The binder, a nanobody, covers a surface of β-strands and adjoining loops on a DUF1830 domain-containing protein from Cyanobacteriota. The patch takes in the target's N-terminus and a stretch near its C-terminus where two strands are joined by a short loop.

Target sequence: MTTESLKILQTFGWDSVSYKVLVQAKSGNRYLLWYYYPLAIEVGQEVLISFSYNTWVQINNPRNGKSSKIHQVSKIS

Starting nanobody: QVQLQESGGGLVQPGGSLRLSCAASGFTDNIIFSSWVRQAPGEGREWVSTIVIVNGYTYYADSVEGRFTIARDNVKNTLYLLMDSLKSDDTAVYYCARVNLLGSPSEFNYWGQGTQVTVSS

At the outset, the binder's CDR1 lies against target Leu48 and Asn60, CDR2 reaches from Thr3 to Glu46 and Pro62, and CDR3 meets Met1, Tyr37, Gln58 and Gly65. Numbering is sequential along each chain and follows no antibody scheme. All structures and changes in binding described here are predictions, not measurements. Each design is built on, and compared with, the best one so far, called the current lead.

## Design 1: position 105

The binder takes aspartate in place of Pro105, a CDR3 residue resting on target Tyr37. The replacement is predicted to be beneficial and is carried forward. Asp105 keeps that contact and hydrogen-bonds to the backbone of target Lys69, while the backbone of binder Ser104 gains a bond to target Ser67. An acidic side chain probably suits this lysine-bearing strand.

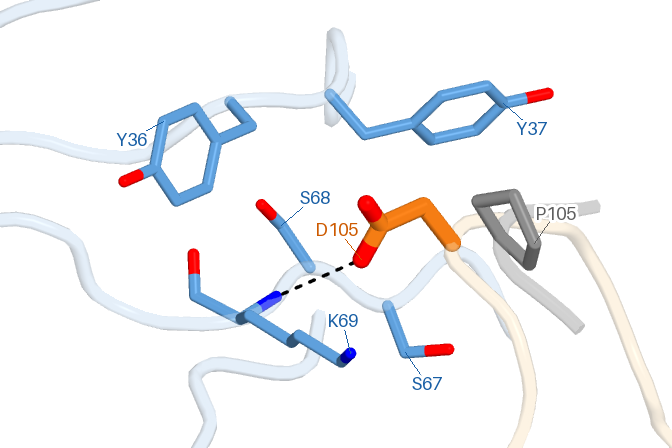
Aspartate (orange) in place of Pro105 (gray), with target Tyr37, Ser67, Ser68 and Lys69 in blue. Here and below, any dashes link polar atoms that lie close in one sampled model; only those that persist from model to model count as bonds in the text.

## Design 2: positions 32 and 59

Leucine in place of Ile32 comes with isoleucine in place of Tyr59. In CDR1, Ile32 only grazes the target around Asn60; in CDR2, Tyr59 hydrogen-bonds to target Glu46 and lies against it and Pro62. The pair is predicted to be strongly deleterious and is dropped. The binder can no longer be placed reliably on the target. Losing the tyrosine's contacts may matter, but the two effects cannot be separated.

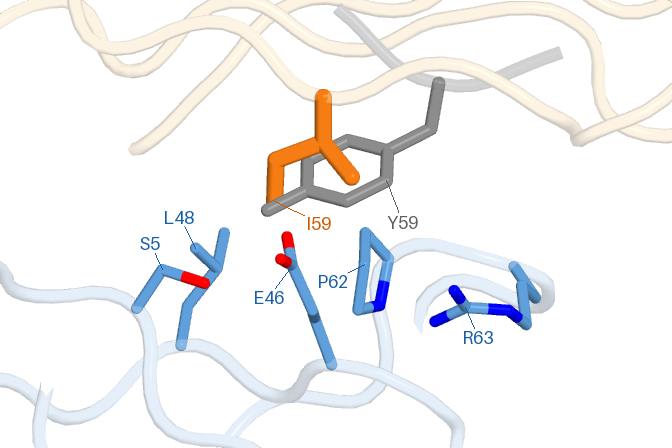
Isoleucine in place of Tyr59, with target Glu46, Leu48 and Pro62.

## Design 3: position 54

CDR2 receives aspartate in place of Val54, which leans on target Thr3. A beneficial effect is predicted, making this the current lead. Asp54 hydrogen-bonds to the backbone of Thr3, suggesting that this part of the strand is better served by a polar partner than by hydrophobic contact alone.

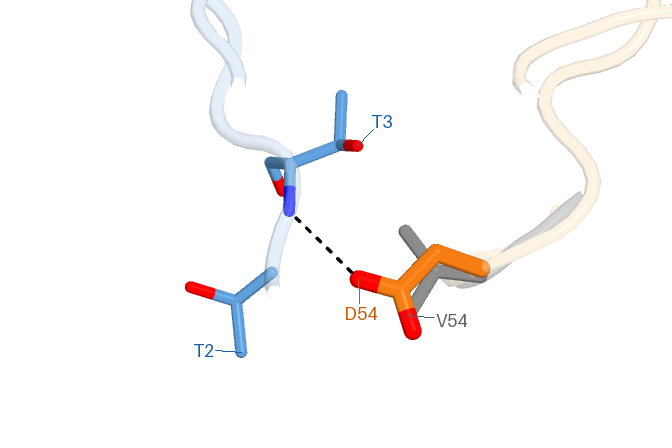
Aspartate in place of Val54, with target Thr2 and Thr3.

## Design 4: positions 53 and 107

This design has glutamate in place of Ile53 in CDR2 and glycine in place of Glu107 in CDR3. Ile53 has no lasting target contact, whereas Glu107 forms a salt bridge with target Lys66. Together they are predicted to be beneficial, and both stay. Glu53 also lacks a steady partner, and Gly107 gives up the bridge, but binder residues 101, 102 and 104 gain backbone hydrogen bonds as Ser106 loses its own. CDR3 may settle better, though neither replacement can be credited alone.

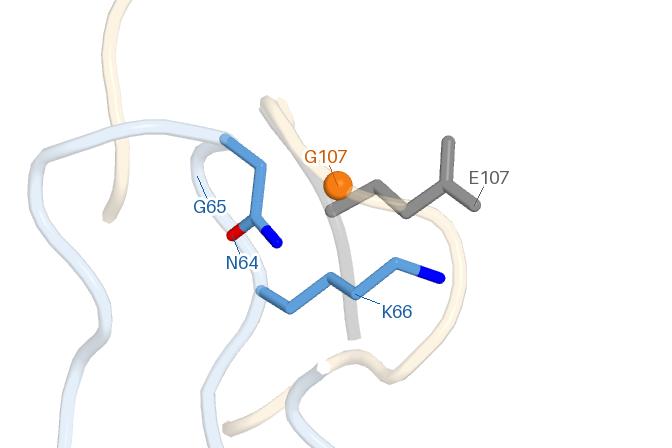
Glycine in place of Glu107, with target Asn64, Gly65 and Lys66.

## Design 5: position 105

Serine goes in place of Asp105, which now touches target Tyr37 and bonds through its backbone to Lys66. This is predicted to be deleterious, so aspartate remains. Serine preserves both contacts, although binder Gly103 loses a backbone bond to target Gln58. Aspartate's advantage over both proline and serine may lie in its negative charge near the target's lysines.

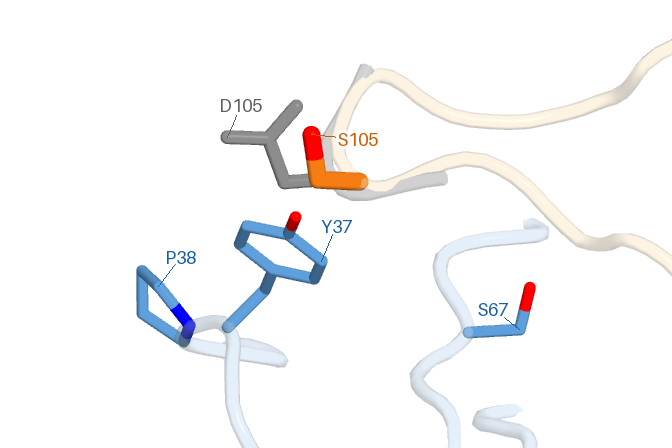
Serine in place of Asp105, with target Tyr37, Pro38 and Ser67.

## Design 6: position 57

Here CDR2 carries lysine in place of Tyr57, which hardly reaches target Glu46. Predicted to be beneficial, the replacement joins the current lead. Lys57 forms a salt bridge with Glu46 and touches target Ser5, gains that apparently outweigh the like charge of target Lys26 nearby.

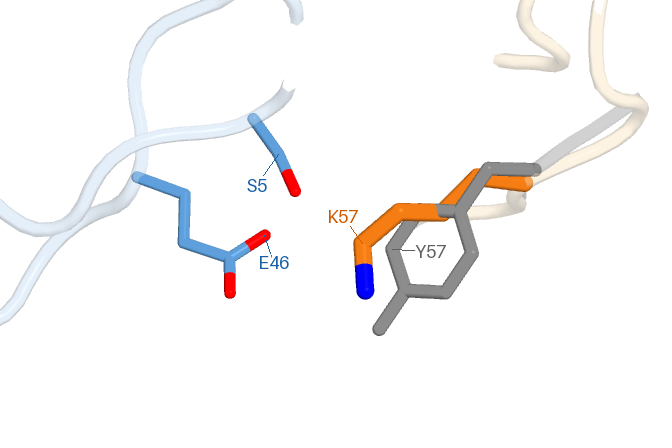
Lysine in place of Tyr57, with target Ser5 and Glu46.

## Design 7: positions 100 and 102

CDR3 takes valine in place of Asn100 and glycine in place of Leu102. The backbone of Asn100 bonds to target Gln58, while Leu102 merely brushes Gln58 and Lys69. The combination is predicted to be beneficial and is kept. Both new residues hydrogen-bond to Gln58 through their backbones, and binder Asn30 and Ile32 settle onto target Met1 and Asn60, respectively. The loop's main chain may fit more closely, but each replacement's share is unknown.

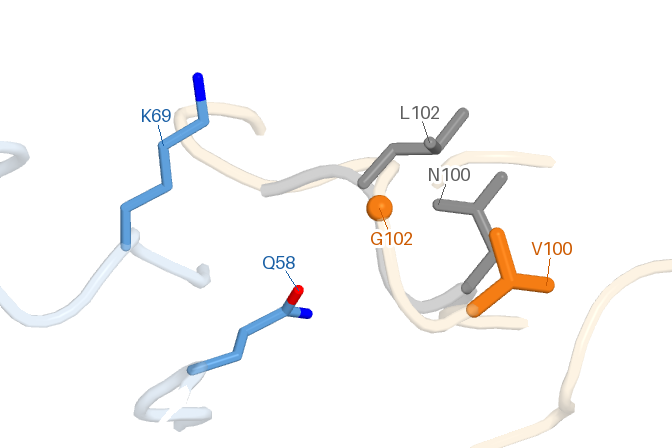
Valine in place of Asn100 and glycine in place of Leu102, with target Gln58 and Lys69.

## Design 8: position 106

Aspartate stands in place of Ser106, a CDR3 residue paired backbone to backbone with target Ser67. The predicted effect is neutral, and the current lead keeps serine. Asp106 gains a salt bridge to target Lys66 and a hydrogen bond to Tyr37, but the pairing disappears, as does binder Val100's bond to target Gln58. Gains and losses plausibly cancel.

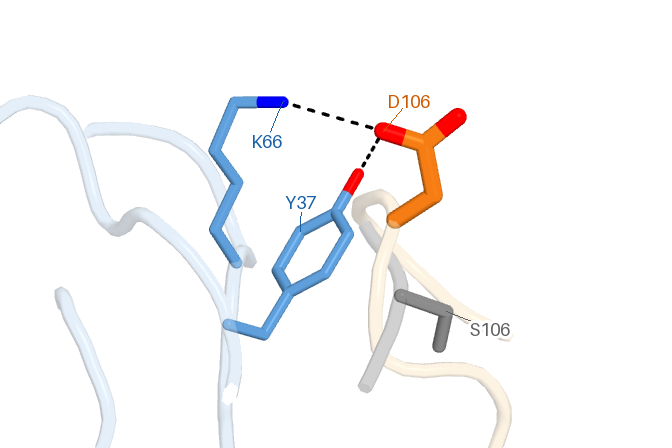
Aspartate in place of Ser106, with target Tyr37 and Lys66.

## Design 9: position 35

CDR1 gets tyrosine in place of Ser35, which makes only glancing contact with target Pro62. The replacement is predicted to be strongly deleterious and is discarded. Tyr35 reaches target Gly65, but binder Phe33 parts from target Asn61, and binder Ser104 from target Gln58 and Ser68. The ring may be too bulky for this spot.

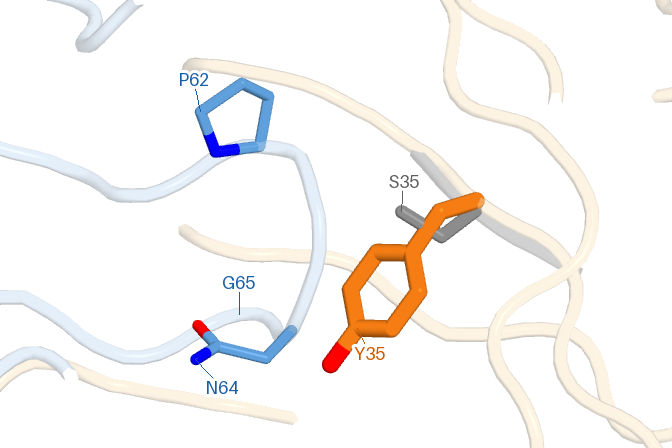
Tyrosine in place of Ser35, with target Pro62, Asn64 and Gly65.

## Design 10: position 107

The replacement is leucine in place of Gly107, which skims target Gly65 and Lys66. It is predicted to be deleterious, so glycine stays. Leucine fits against both target residues, yet the added contact brings no advantage. CDR3 may need glycine's small size or backbone freedom here.

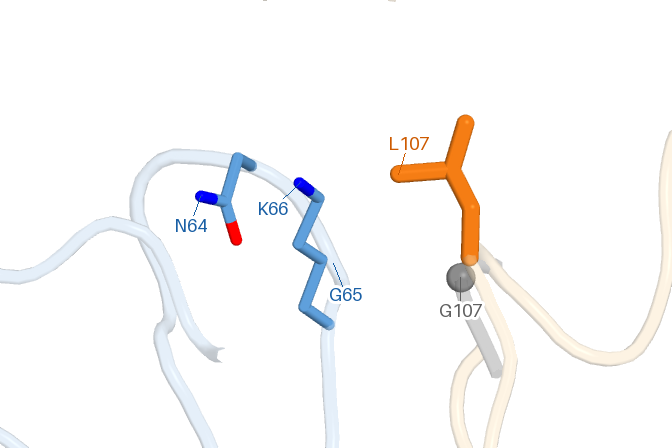
Leucine in place of Gly107, with target Asn64, Gly65 and Lys66.

## Design 11: positions 30 and 31

Phenylalanine in place of Asn30 accompanies methionine in place of Ile31, both in CDR1. Asn30 rests on target Met1, which Ile31 scarcely meets. A deleterious effect is predicted, and neither is retained. Phe30 still touches the target's Met1, binder Met31 finds no stable partner, and neighbouring Ile32 loses its hold on target Asn60. The loop may shift, though which replacement is responsible is unclear.

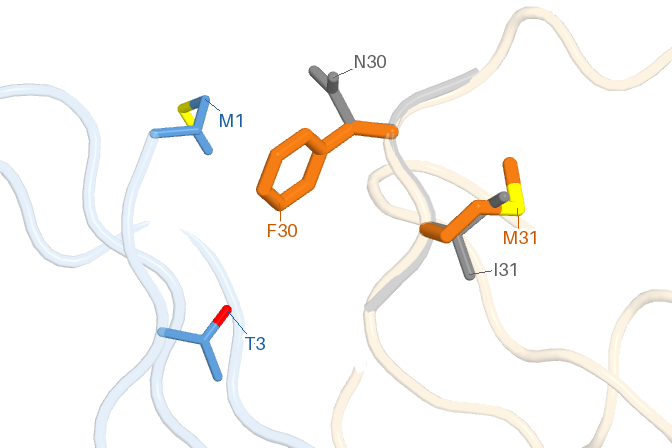
Phenylalanine in place of Asn30 and methionine in place of Ile31, with target Met1 and Thr3.

## Design 12: positions 32 and 54

This design combines leucine in place of Ile32 with tyrosine in place of Asp54. Ile32 sits against target Asn60, and Asp54 bonds to the backbone of target Thr3. The pair is predicted to be strongly deleterious, leaving the current lead unchanged. Leu32 makes only faint contact, and Tyr54 touches Thr3 without the hydrogen bond. Either loss could contribute.

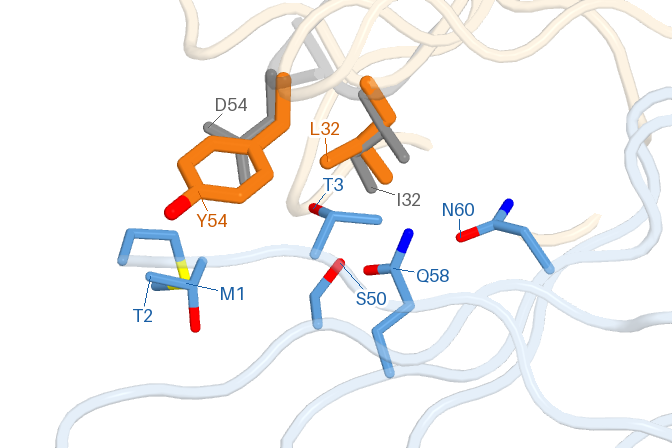
Leucine in place of Ile32 and tyrosine in place of Asp54, with target Thr3, Ser50, Gln58 and Asn60.

## Design 13: leucine at position 33

CDR1 has leucine in place of Phe33, whose ring spans target Leu48, Asn61, Pro62 and Gly65. This is predicted to be deleterious and is set aside. Leu33 only grazes those residues, probably because it is too small to fill the space and cannot compensate with a side-chain hydrogen bond.

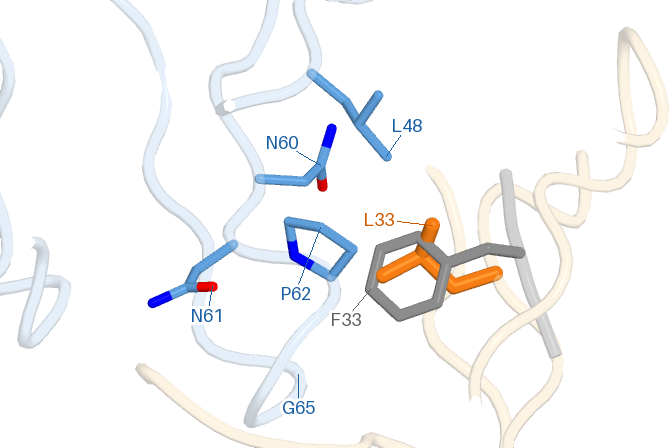
Leucine in place of Phe33, with target Leu48, Asn61, Pro62 and Gly65.

## Design 14: glutamine at position 33

Glutamine in place of Phe33 removes the same ring from target Leu48 and the Pro62 loop. The change is predicted to be neutral, and phenylalanine remains. Gln33 hydrogen-bonds to the backbone of target Pro62, and CDR2 gains contacts along the target's N-terminal strand. These may make up for the lost packing.

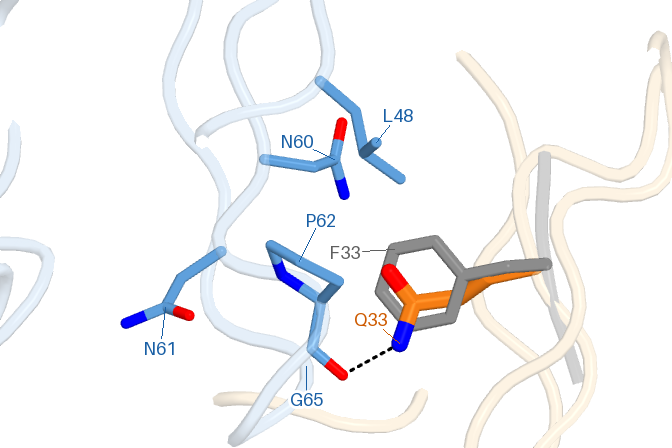
Glutamine in place of Phe33, with target Leu48, Asn61, Pro62 and Gly65.

## Design 15: position 32

The binder carries glutamine in place of Ile32, which lies on target Asn60. The predicted effect is strongly deleterious, so isoleucine stays. Gln32 hydrogen-bonds to target Ser50 instead, while binder Phe33 shifts its contacts and Ser104 loses some packing. The new bond seems a poor substitute for isoleucine's branched, nonpolar shape.

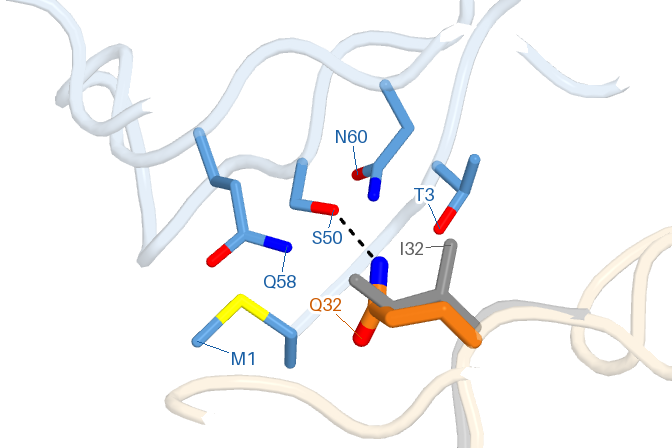
Glutamine in place of Ile32, with target Ser50, Gln58 and Asn60.

## Design 16: position 52

CDR2 takes leucine in place of Val52, which touches target Thr3 and Leu48. The replacement is predicted to be strongly deleterious and is not kept. Leu52 holds only the Leu48 contact, and binder Ser104 loses its packing against the target. The longer side chain may disturb how the whole binder sits, although the local contacts hardly explain so large an effect.

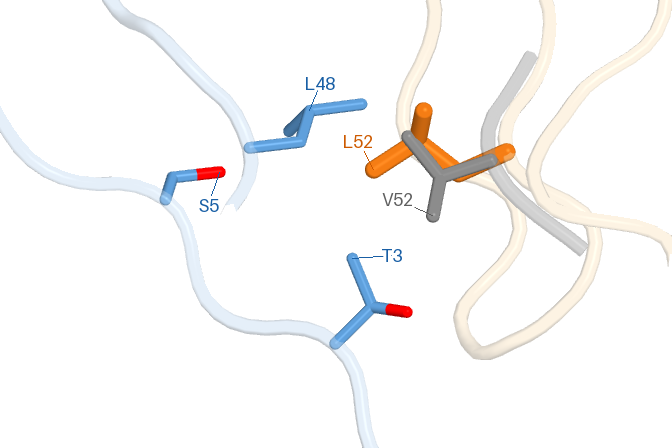
Leucine in place of Val52, with target Thr3, Ser5 and Leu48.

## The best design

Design 7 ranks highest, with a confidently modelled interface and much better predicted binding than the start. It carries Glu53, Asp54, Lys57, Val100, Gly102, Asp105 and Gly107.

Its sequence: QVQLQESGGGLVQPGGSLRLSCAASGFTDNIIFSSWVRQAPGEGREWVSTIVEDNGKTYYADSVEGRFTIARDNVKNTLYLLMDSLKSDDTAVYYCARVVLGGSDSGFNYWGQGTQVTVSS

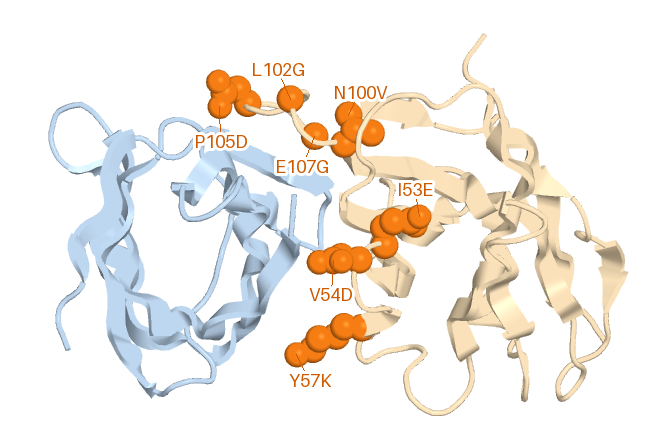
The whole complex, with the target pale blue, the binder pale orange and side chains that differ from the start as orange spheres.

## What this target wants

Around target Leu48, Asn60 and Pro62, the predictions favor a close fit: branched, nonpolar Ile32 and Val52 on the binder, a small residue at 35, and either phenylalanine or a hydrogen-bonding glutamine at 33. Binder Trp47, Thr50 and Tyr59 also hold Pro62 in the model, though none is varied alone.

Beside that centre, they favor polar partners: binder Asp54 for the backbone of target Thr3, Lys57 for target Glu46, and Asp105 for the target strand from Ser67 to Lys69. CDR3 bonds largely through its backbone, to target Gln58, Gly65 and Ser67, and does best in designs with glycine at 102 and 107.

The predictions argue against added bulk at binder positions 35, 52 and 107, glutamine at 32, leucine at 33 and losing the aspartate at 105. They also suggest that a new contact is worth little if existing packing or backbone bonds are given up to make it.